# Shaping a minibinder against the response regulator PleD

Target, response regulator PleD (possibly a single domain of it): MPSRDDILHAKILVVDDSADNVELMLEILREAGYTDVSSTMLPEQVCPMHRQHCYDLILLDLQMPGLNGFQVMKGLKEIEQGGYLPVLALTAQPSFKIAALEAGARDFISKPFDLLEVHKRIHNMLEVRLL

Starting design, an 83-residue minibinder: MSSRRAREALEEFLRSAPLTEREKRILRKLFAIYASAEDDDEEYNRGSREFFRELKKERGANARLQLFAFRFIVVLKRLRRAA

The site on PleD has a hydrophobic patch of Leu24, Ile28 and Leu115, bordered by the acidic helix residues Asp20, Glu23, Glu27 and Glu31 and by a loop carrying Pro112, Phe113 and Asp114. The binder lays its fourth helix across this surface, with its third helix beside the loop.

All structures and outcomes here are computed by prediction, with no assay behind them. Each variant is compared with its parent, the best design up to that point. Changes are always to the binder's residues.

## 1. Ala61 to Val

Ala61 sits in the loop between the binder's third and fourth helices and makes no steady contact with PleD. With Val here, the variant is expected to be a stronger binder, and it becomes the parent. Val61 rests against the target's Pro112, so its extra methyl groups probably supply a small hydrophobic contact that Ala is too short to make.

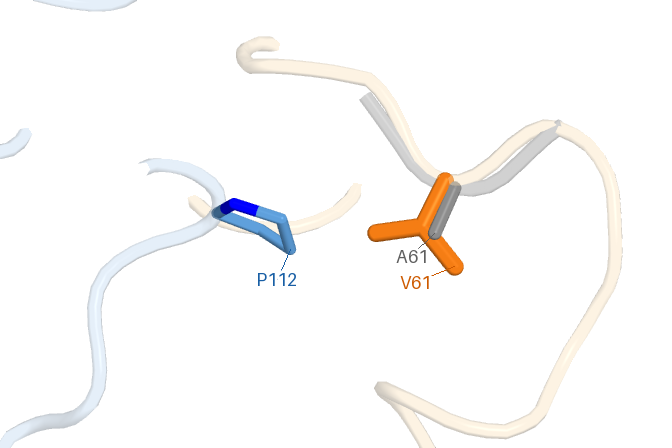
Ala61 to Val near Pro112, with the old side chain in gray, the new one in orange and the target's residues in blue. Here and below, any dashes link polar atoms that lie close in one sampled model; the text follows the consensus of the predictions, so the two can differ.

## 2. Leu67 to Ala

Leu67, on the fourth helix, lies against the target's Glu23 and Leu24. Trimming it to Ala is predicted to diminish binding sharply, and the parent stays. The variant has no reliable placement on PleD. Ala suits a helix well, so the likely problem is the loss of nonpolar bulk over Leu24.

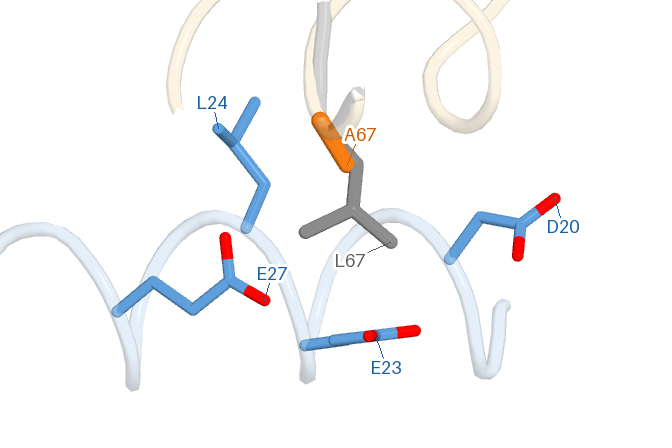
Leu67 to Ala, with the target's Asp20, Glu23, Leu24 and Glu27.

## 3. Ala63 to Arg

Near the start of the fourth helix, Ala63 nestles against the target's Asp20 and Asn21. The Arg variant is expected to be a much weaker binder and is dropped. No convincing complex emerges. Although Arg could in principle pair with Asp20, the helix probably comes too close to the target here to fit so long a side chain.

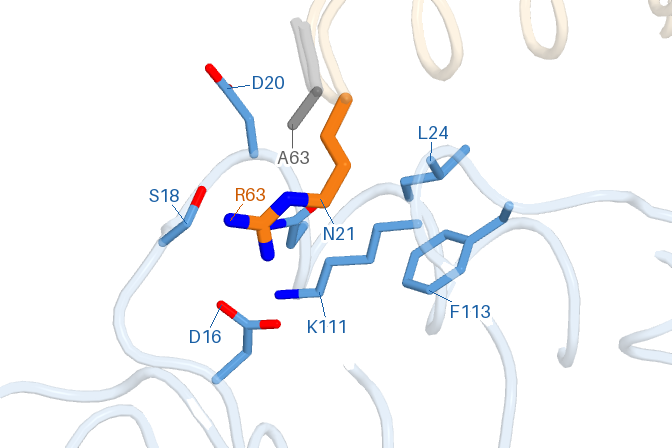
Ala63 to Arg overlaid on the parent's pose, among target residues including Asp20, Asn21, Leu24 and Phe113.

## 4. Phe52 to Leu, Val61 to Leu and Arg71 to Leu

Phe52, on the third helix, touches the target's Leu115, and Val61 touches Pro112. Arg71, on the fourth helix, lies along the target's Glu27 and forms a salt bridge with it. Together the changes are predicted to diminish binding greatly, so none is kept. The binding mode becomes uncertain. Losing a charge pair and an aromatic ring could each matter, but their effects cannot be separated from each other or from the loop change.

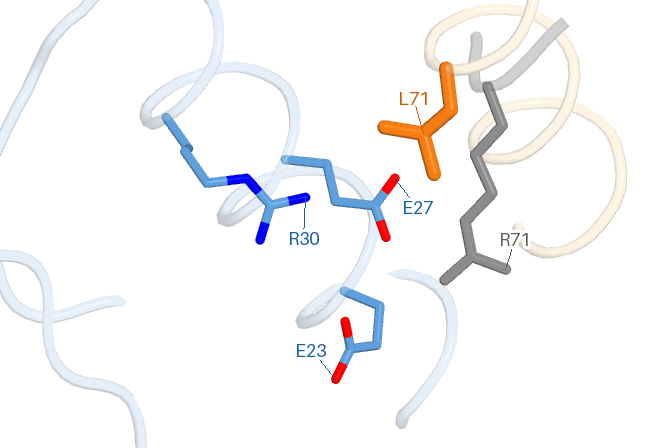
Arg71 to Leu overlaid on the parent's pose, with the target's Glu23, Glu27 and Arg30.

## 5. Phe52 to Asn and Val74 to Asn

In the parent, Phe52 meets the target's Leu115, while Val74, farther along the fourth helix, meets Glu31. This variant is expected to be a far weaker binder, and the parent stands. Asn52 only grazes Asp114 and Leu115, whereas Asn74 still lies against Glu31. That points toward lost hydrophobic cover at 52, though Asn is a poor helix former and could do harm at either position.

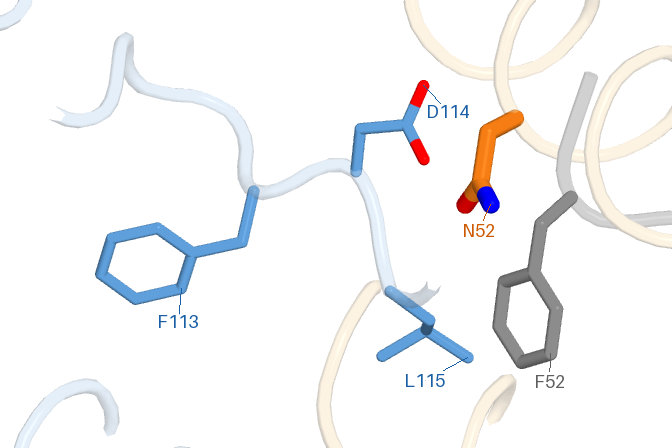
Phe52 to Asn, with the target's Phe113, Asp114 and Leu115.

## 6. Phe70 to Ile

From the fourth helix, Phe70 spans the target's Leu24, Ile28 and Leu115 and also touches Glu27 and Glu31. Ile in its place is predicted to diminish binding severely and is not retained. The model cannot dock this variant with confidence. Hydrophobicity alone seems insufficient: a shorter, β-branched side chain probably cannot cover the patch as the broad ring does.

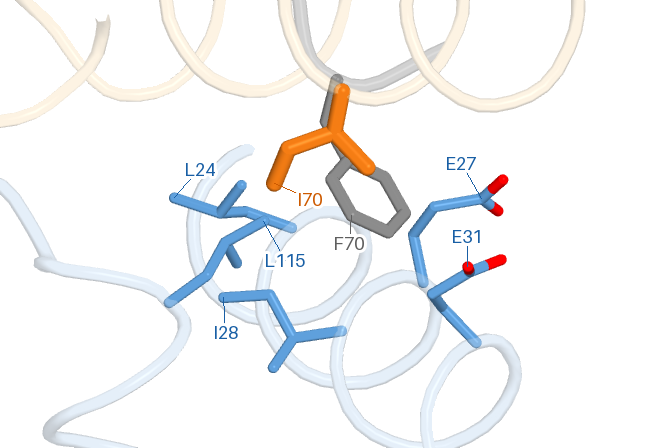
Phe70 to Ile, with the target's Leu24, Glu27, Ile28, Glu31 and Leu115.

## 7. Phe70 to Tyr, Arg71 to Lys and Val74 to Thr

These conservative changes fall on the fourth helix, where Phe70 covers the target's hydrophobic patch, Arg71 pairs with Glu27 and Val74 touches Glu31. The result is expected to be a much weaker binder, leaving the parent in place. Its position on PleD is poorly defined. A Tyr hydroxyl may be hard to bury in the patch, but the altered reach of Lys or the polarity of Thr could also be responsible.

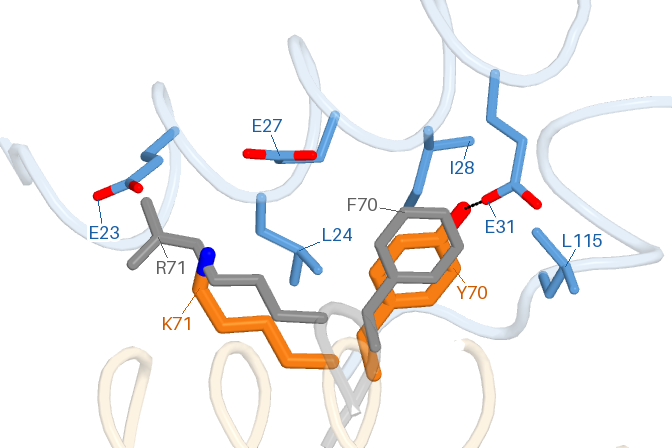
Phe70 to Tyr and Arg71 to Lys, with the target's Glu23, Leu24, Glu27, Ile28, Glu31 and Leu115.

## 8. Lys56 to Tyr and Phe70 to Lys

Lys56 reaches from the third helix to the target's Pro112, and Phe70 sits over Leu24, Ile28 and Leu115. The pair of changes is predicted to diminish binding markedly and is set aside. No dependable pose remains. Lys70 might seek the nearby glutamates, but it puts a charge over nonpolar residues, which is probably costly. The effect of Tyr56 by itself is unknown.

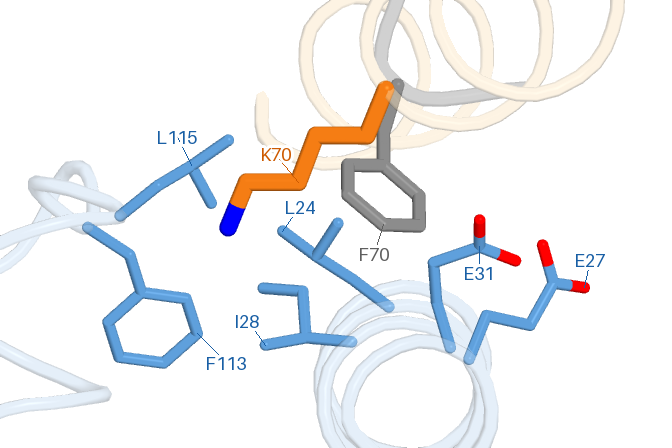
Phe70 to Lys overlaid on the parent's pose, with target residues including Leu24, Ile28, Phe113 and Leu115.

## 9. Arg64 to Ile

Arg64, early in the fourth helix, leans on the target's Asp20. With Ile, the design is expected to be a far weaker binder, so Arg stays. The complex is no longer predicted with confidence. Presumably a flexible, positive side chain suits this acidic edge better than a stiff, nonpolar one.

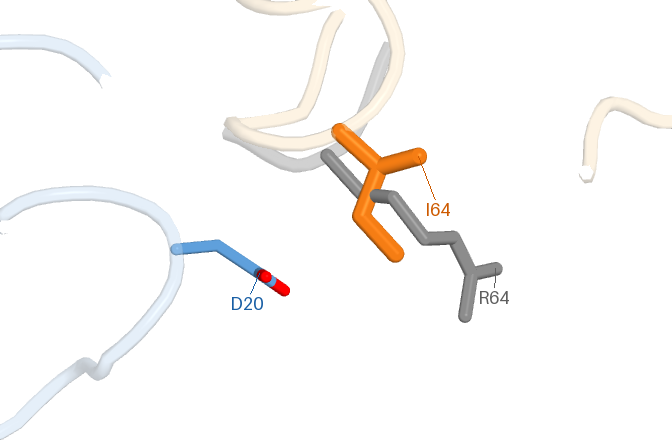
Arg64 to Ile beside the target's Asp20.

## 10. Glu21 to Pro and Arg49 to Asp

Neither the binder's Glu21, in its second helix, nor Arg49, in its third, touches PleD consistently. Changing both is predicted to boost binding, and this variant becomes the parent. Pro21 stays off the interface, and Asp49 just brushes the target's Leu115 and Leu116. The clearer gains lie elsewhere: Phe52 now reaches Leu24, and the binder's Arg53 forms a salt bridge with Asp114. The third helix may be settling differently, or Pro may steady the fold, but neither change can be credited alone.

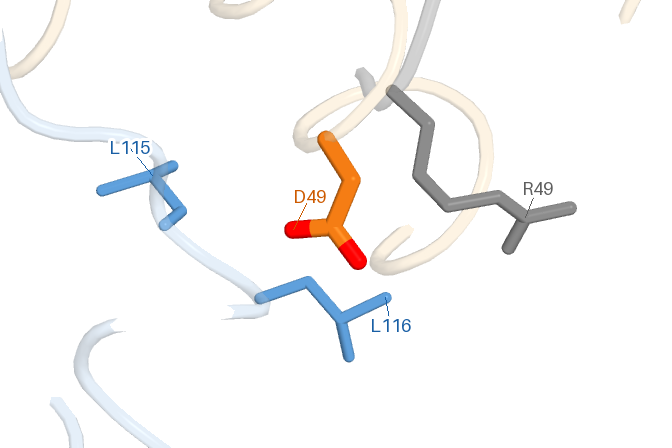
Arg49 to Asp, with the target's Leu115 and Leu116.

## 11. Ala63 to Gly

Ala63 still sits against the target's Asp20 and Asn21. Removing its methyl group leaves predicted binding about the same, and the parent is retained. Gly63 only skims Asp20, Asn21 and Leu24, and Phe52 loses its contact with Leu24 at no evident cost. Taken with the Arg variant, this suggests that smallness matters more at 63 than the methyl contact does.

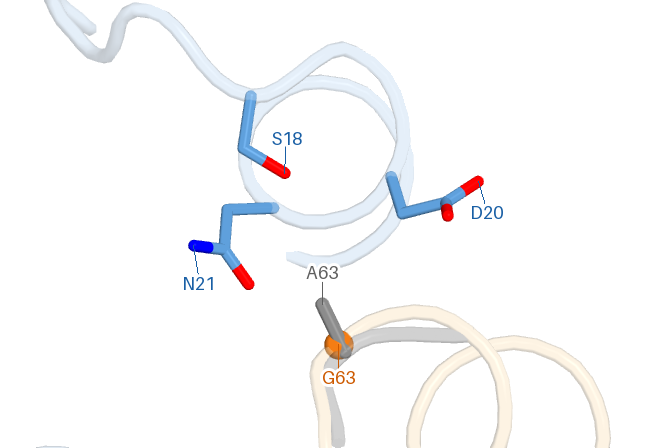
Ala63 to Gly, with the target's Ser18, Asp20 and Asn21.

## 12. Ala63 to Gly and Arg64 to Lys

Ala63 touches the target's Asp20 and Asn21, and in this parent Arg64 both lies against Asp20 and forms a salt bridge with it. The variant is expected to bind about as well as the parent and does not replace it. Both new residues touch the target only lightly, and the salt bridge is gone. Since Lys is tolerated where Ile was not, a flexible, positive side chain may be enough, without a fixed ion pair.

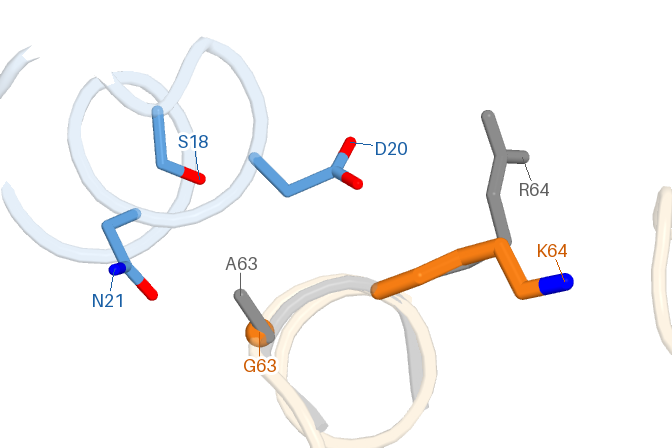
Ala63 to Gly and Arg64 to Lys, with the target's Ser18, Asp20 and Asn21.

## 13. Phe52 to Gln and Arg71 to Asn

Phe52 now contacts the target's Leu24, Phe113 and Leu115, while Arg71 forms salt bridges to Glu23 and Glu27. Swapping both for amides is predicted to diminish binding steeply, and the variant is discarded. It finds no well-defined seat on PleD. Gln is a poor match for nonpolar neighbors and Asn is too short and uncharged to replace Arg, so either could account for the loss.

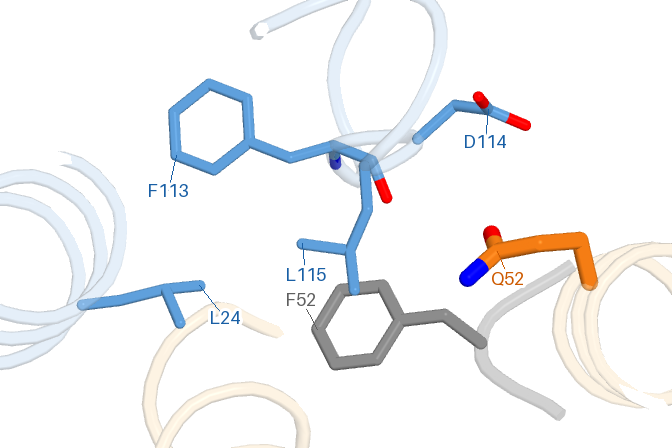
Phe52 to Gln overlaid on the parent's pose, with the target's Leu24, Phe113, Asp114 and Leu115.

## 14. Glu43 to Ala, Tyr44 to Phe and Asp49 to Asn

All three positions are on the third helix. Glu43 and Tyr44 have no lasting contact with PleD, and Asp49 grazes the target's Leu115 and Leu116. The variant is expected to be a stronger binder and takes over as parent. Ala43 and Phe44 remain off the interface and Asn49 makes the same faint contacts, so the contacts do not explain the gain. Shedding two negative charges might help against an acidic site.

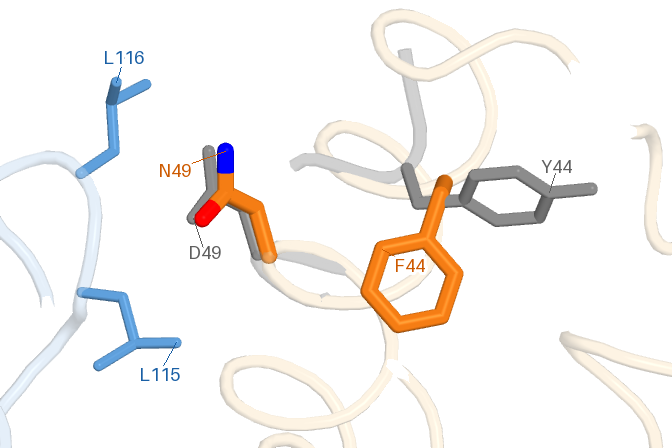
Asp49 to Asn and Tyr44 to Phe, with the target's Leu115 and Leu116.

## 15. Phe52 to Leu and Val74 to Ala

Phe52 lies against the target's Leu24, Phe113 and Leu115, and Val74 against Glu31. Shrinking both is predicted to diminish binding substantially, so the parent holds. Leu52 keeps only the Leu115 contact, Ala74 no longer touches PleD steadily, and Phe70 loses its contact with Leu24. The smaller side chains appear to loosen the packing even at a residue that is unchanged, though the share of each is unclear.

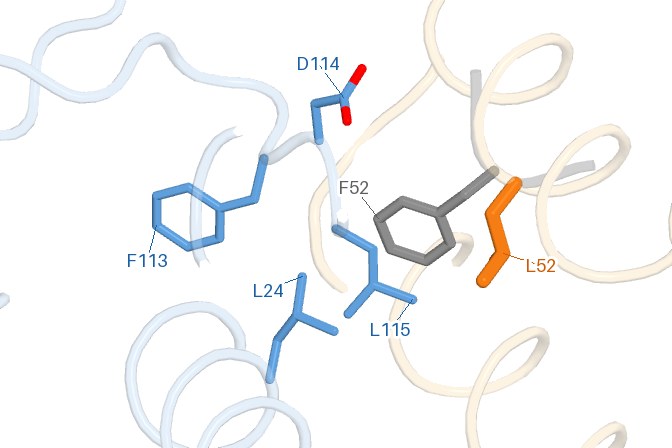
Phe52 to Leu, with the target's Leu24, Phe113, Asp114 and Leu115.

## 16. Ala63 to Gly

This change recurs in the current parent, where Ala63 again meets the target's Asp20 and Asn21. Predicted binding is essentially unchanged, and Ala is kept. Gly63 makes only glancing contact with Asp20, Asn21 and Leu24, which again suggests that the methyl group fits but contributes little.

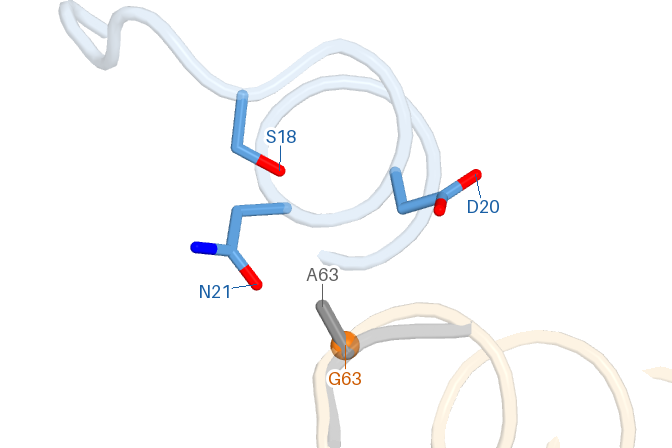
Ala63 to Gly near the target's Ser18, Asp20 and Asn21.

## 17. Phe52 to Arg, Lys56 to Asn and Phe70 to Val

Both Phe residues rest on the target's hydrophobic patch. Lys56 lies against Pro112 and Asp114 and donates a hydrogen bond to the Pro112 backbone. This combination is expected to be a much weaker binder and is not carried forward. No trustworthy pose is found. Val70 probably shares the shortcomings of Ile there, while Arg52 brings charge to a nonpolar surface and Asn56 may fall short of the loop.

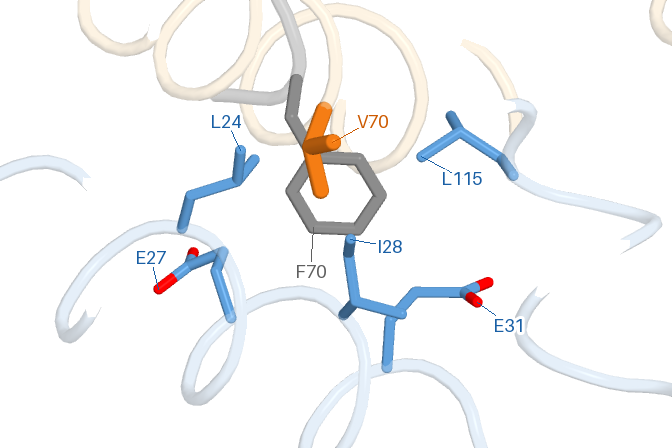
Phe70 to Val, with the target's Leu24, Glu27, Ile28, Glu31 and Leu115.

## The resulting design

The best design overall is variant 14: MSSRRAREALEEFLRSAPLTPREKRILRKLFAIYASAEDDDEAFNRGSNEFFRELKKERGVNARLQLFAFRFIVVLKRLRRAA

It differs from the start by Glu21 to Pro, Glu43 to Ala, Tyr44 to Phe, Arg49 to Asn and Ala61 to Val. It is expected to be a far stronger binder than the starting design, and its interface is predicted with confidence. None of the changed residues is among its main contacts, not even Val61, so the gains seem to come from adjustments around the original interface.

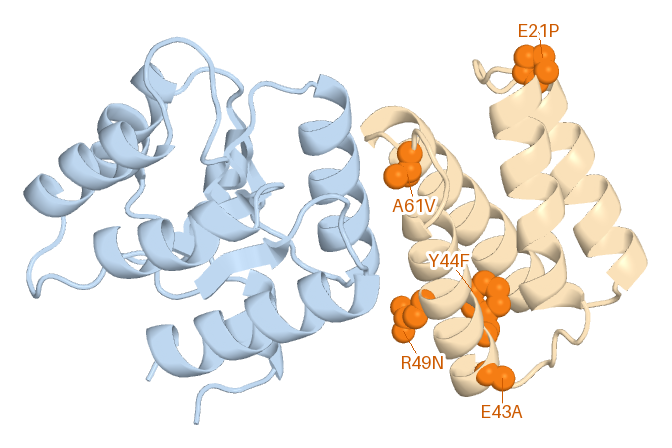
The whole final complex, with PleD in pale blue, the binder in pale orange and the side chains that differ from the start as orange spheres.

## What PleD wants from a binder

The predictions favor large nonpolar side chains over the target's Leu24, Ile28 and Leu115, supplied by the binder's Phe70, Leu67 and Phe52. Single changes support Phe70 and Leu67 directly. Every variant that replaces Phe52 is also predicted to bind much more weakly, but each carries other changes. The same caveat applies to Lys56, Arg71 and Val74.

Around that core, the predictions favor positive side chains facing the target's acids: Arg or Lys at 64 near Asp20, and Arg71 between Glu23 and Glu27. The final model also pairs the binder's Arg53 with Asp114 and Lys77 with Glu31, beside Val74. Lys56 and Gln66 hydrogen-bond to the target's loop backbone at Pro112 and Phe113, respectively, although Arg53, Gln66 and Lys77 are never varied. Position 63 does best with a small residue, Ala or Gly.

On these predictions, the things to avoid are smaller or more polar side chains over the hydrophobic patch, bulk at 63, and loss of positive charge along the acidic rim.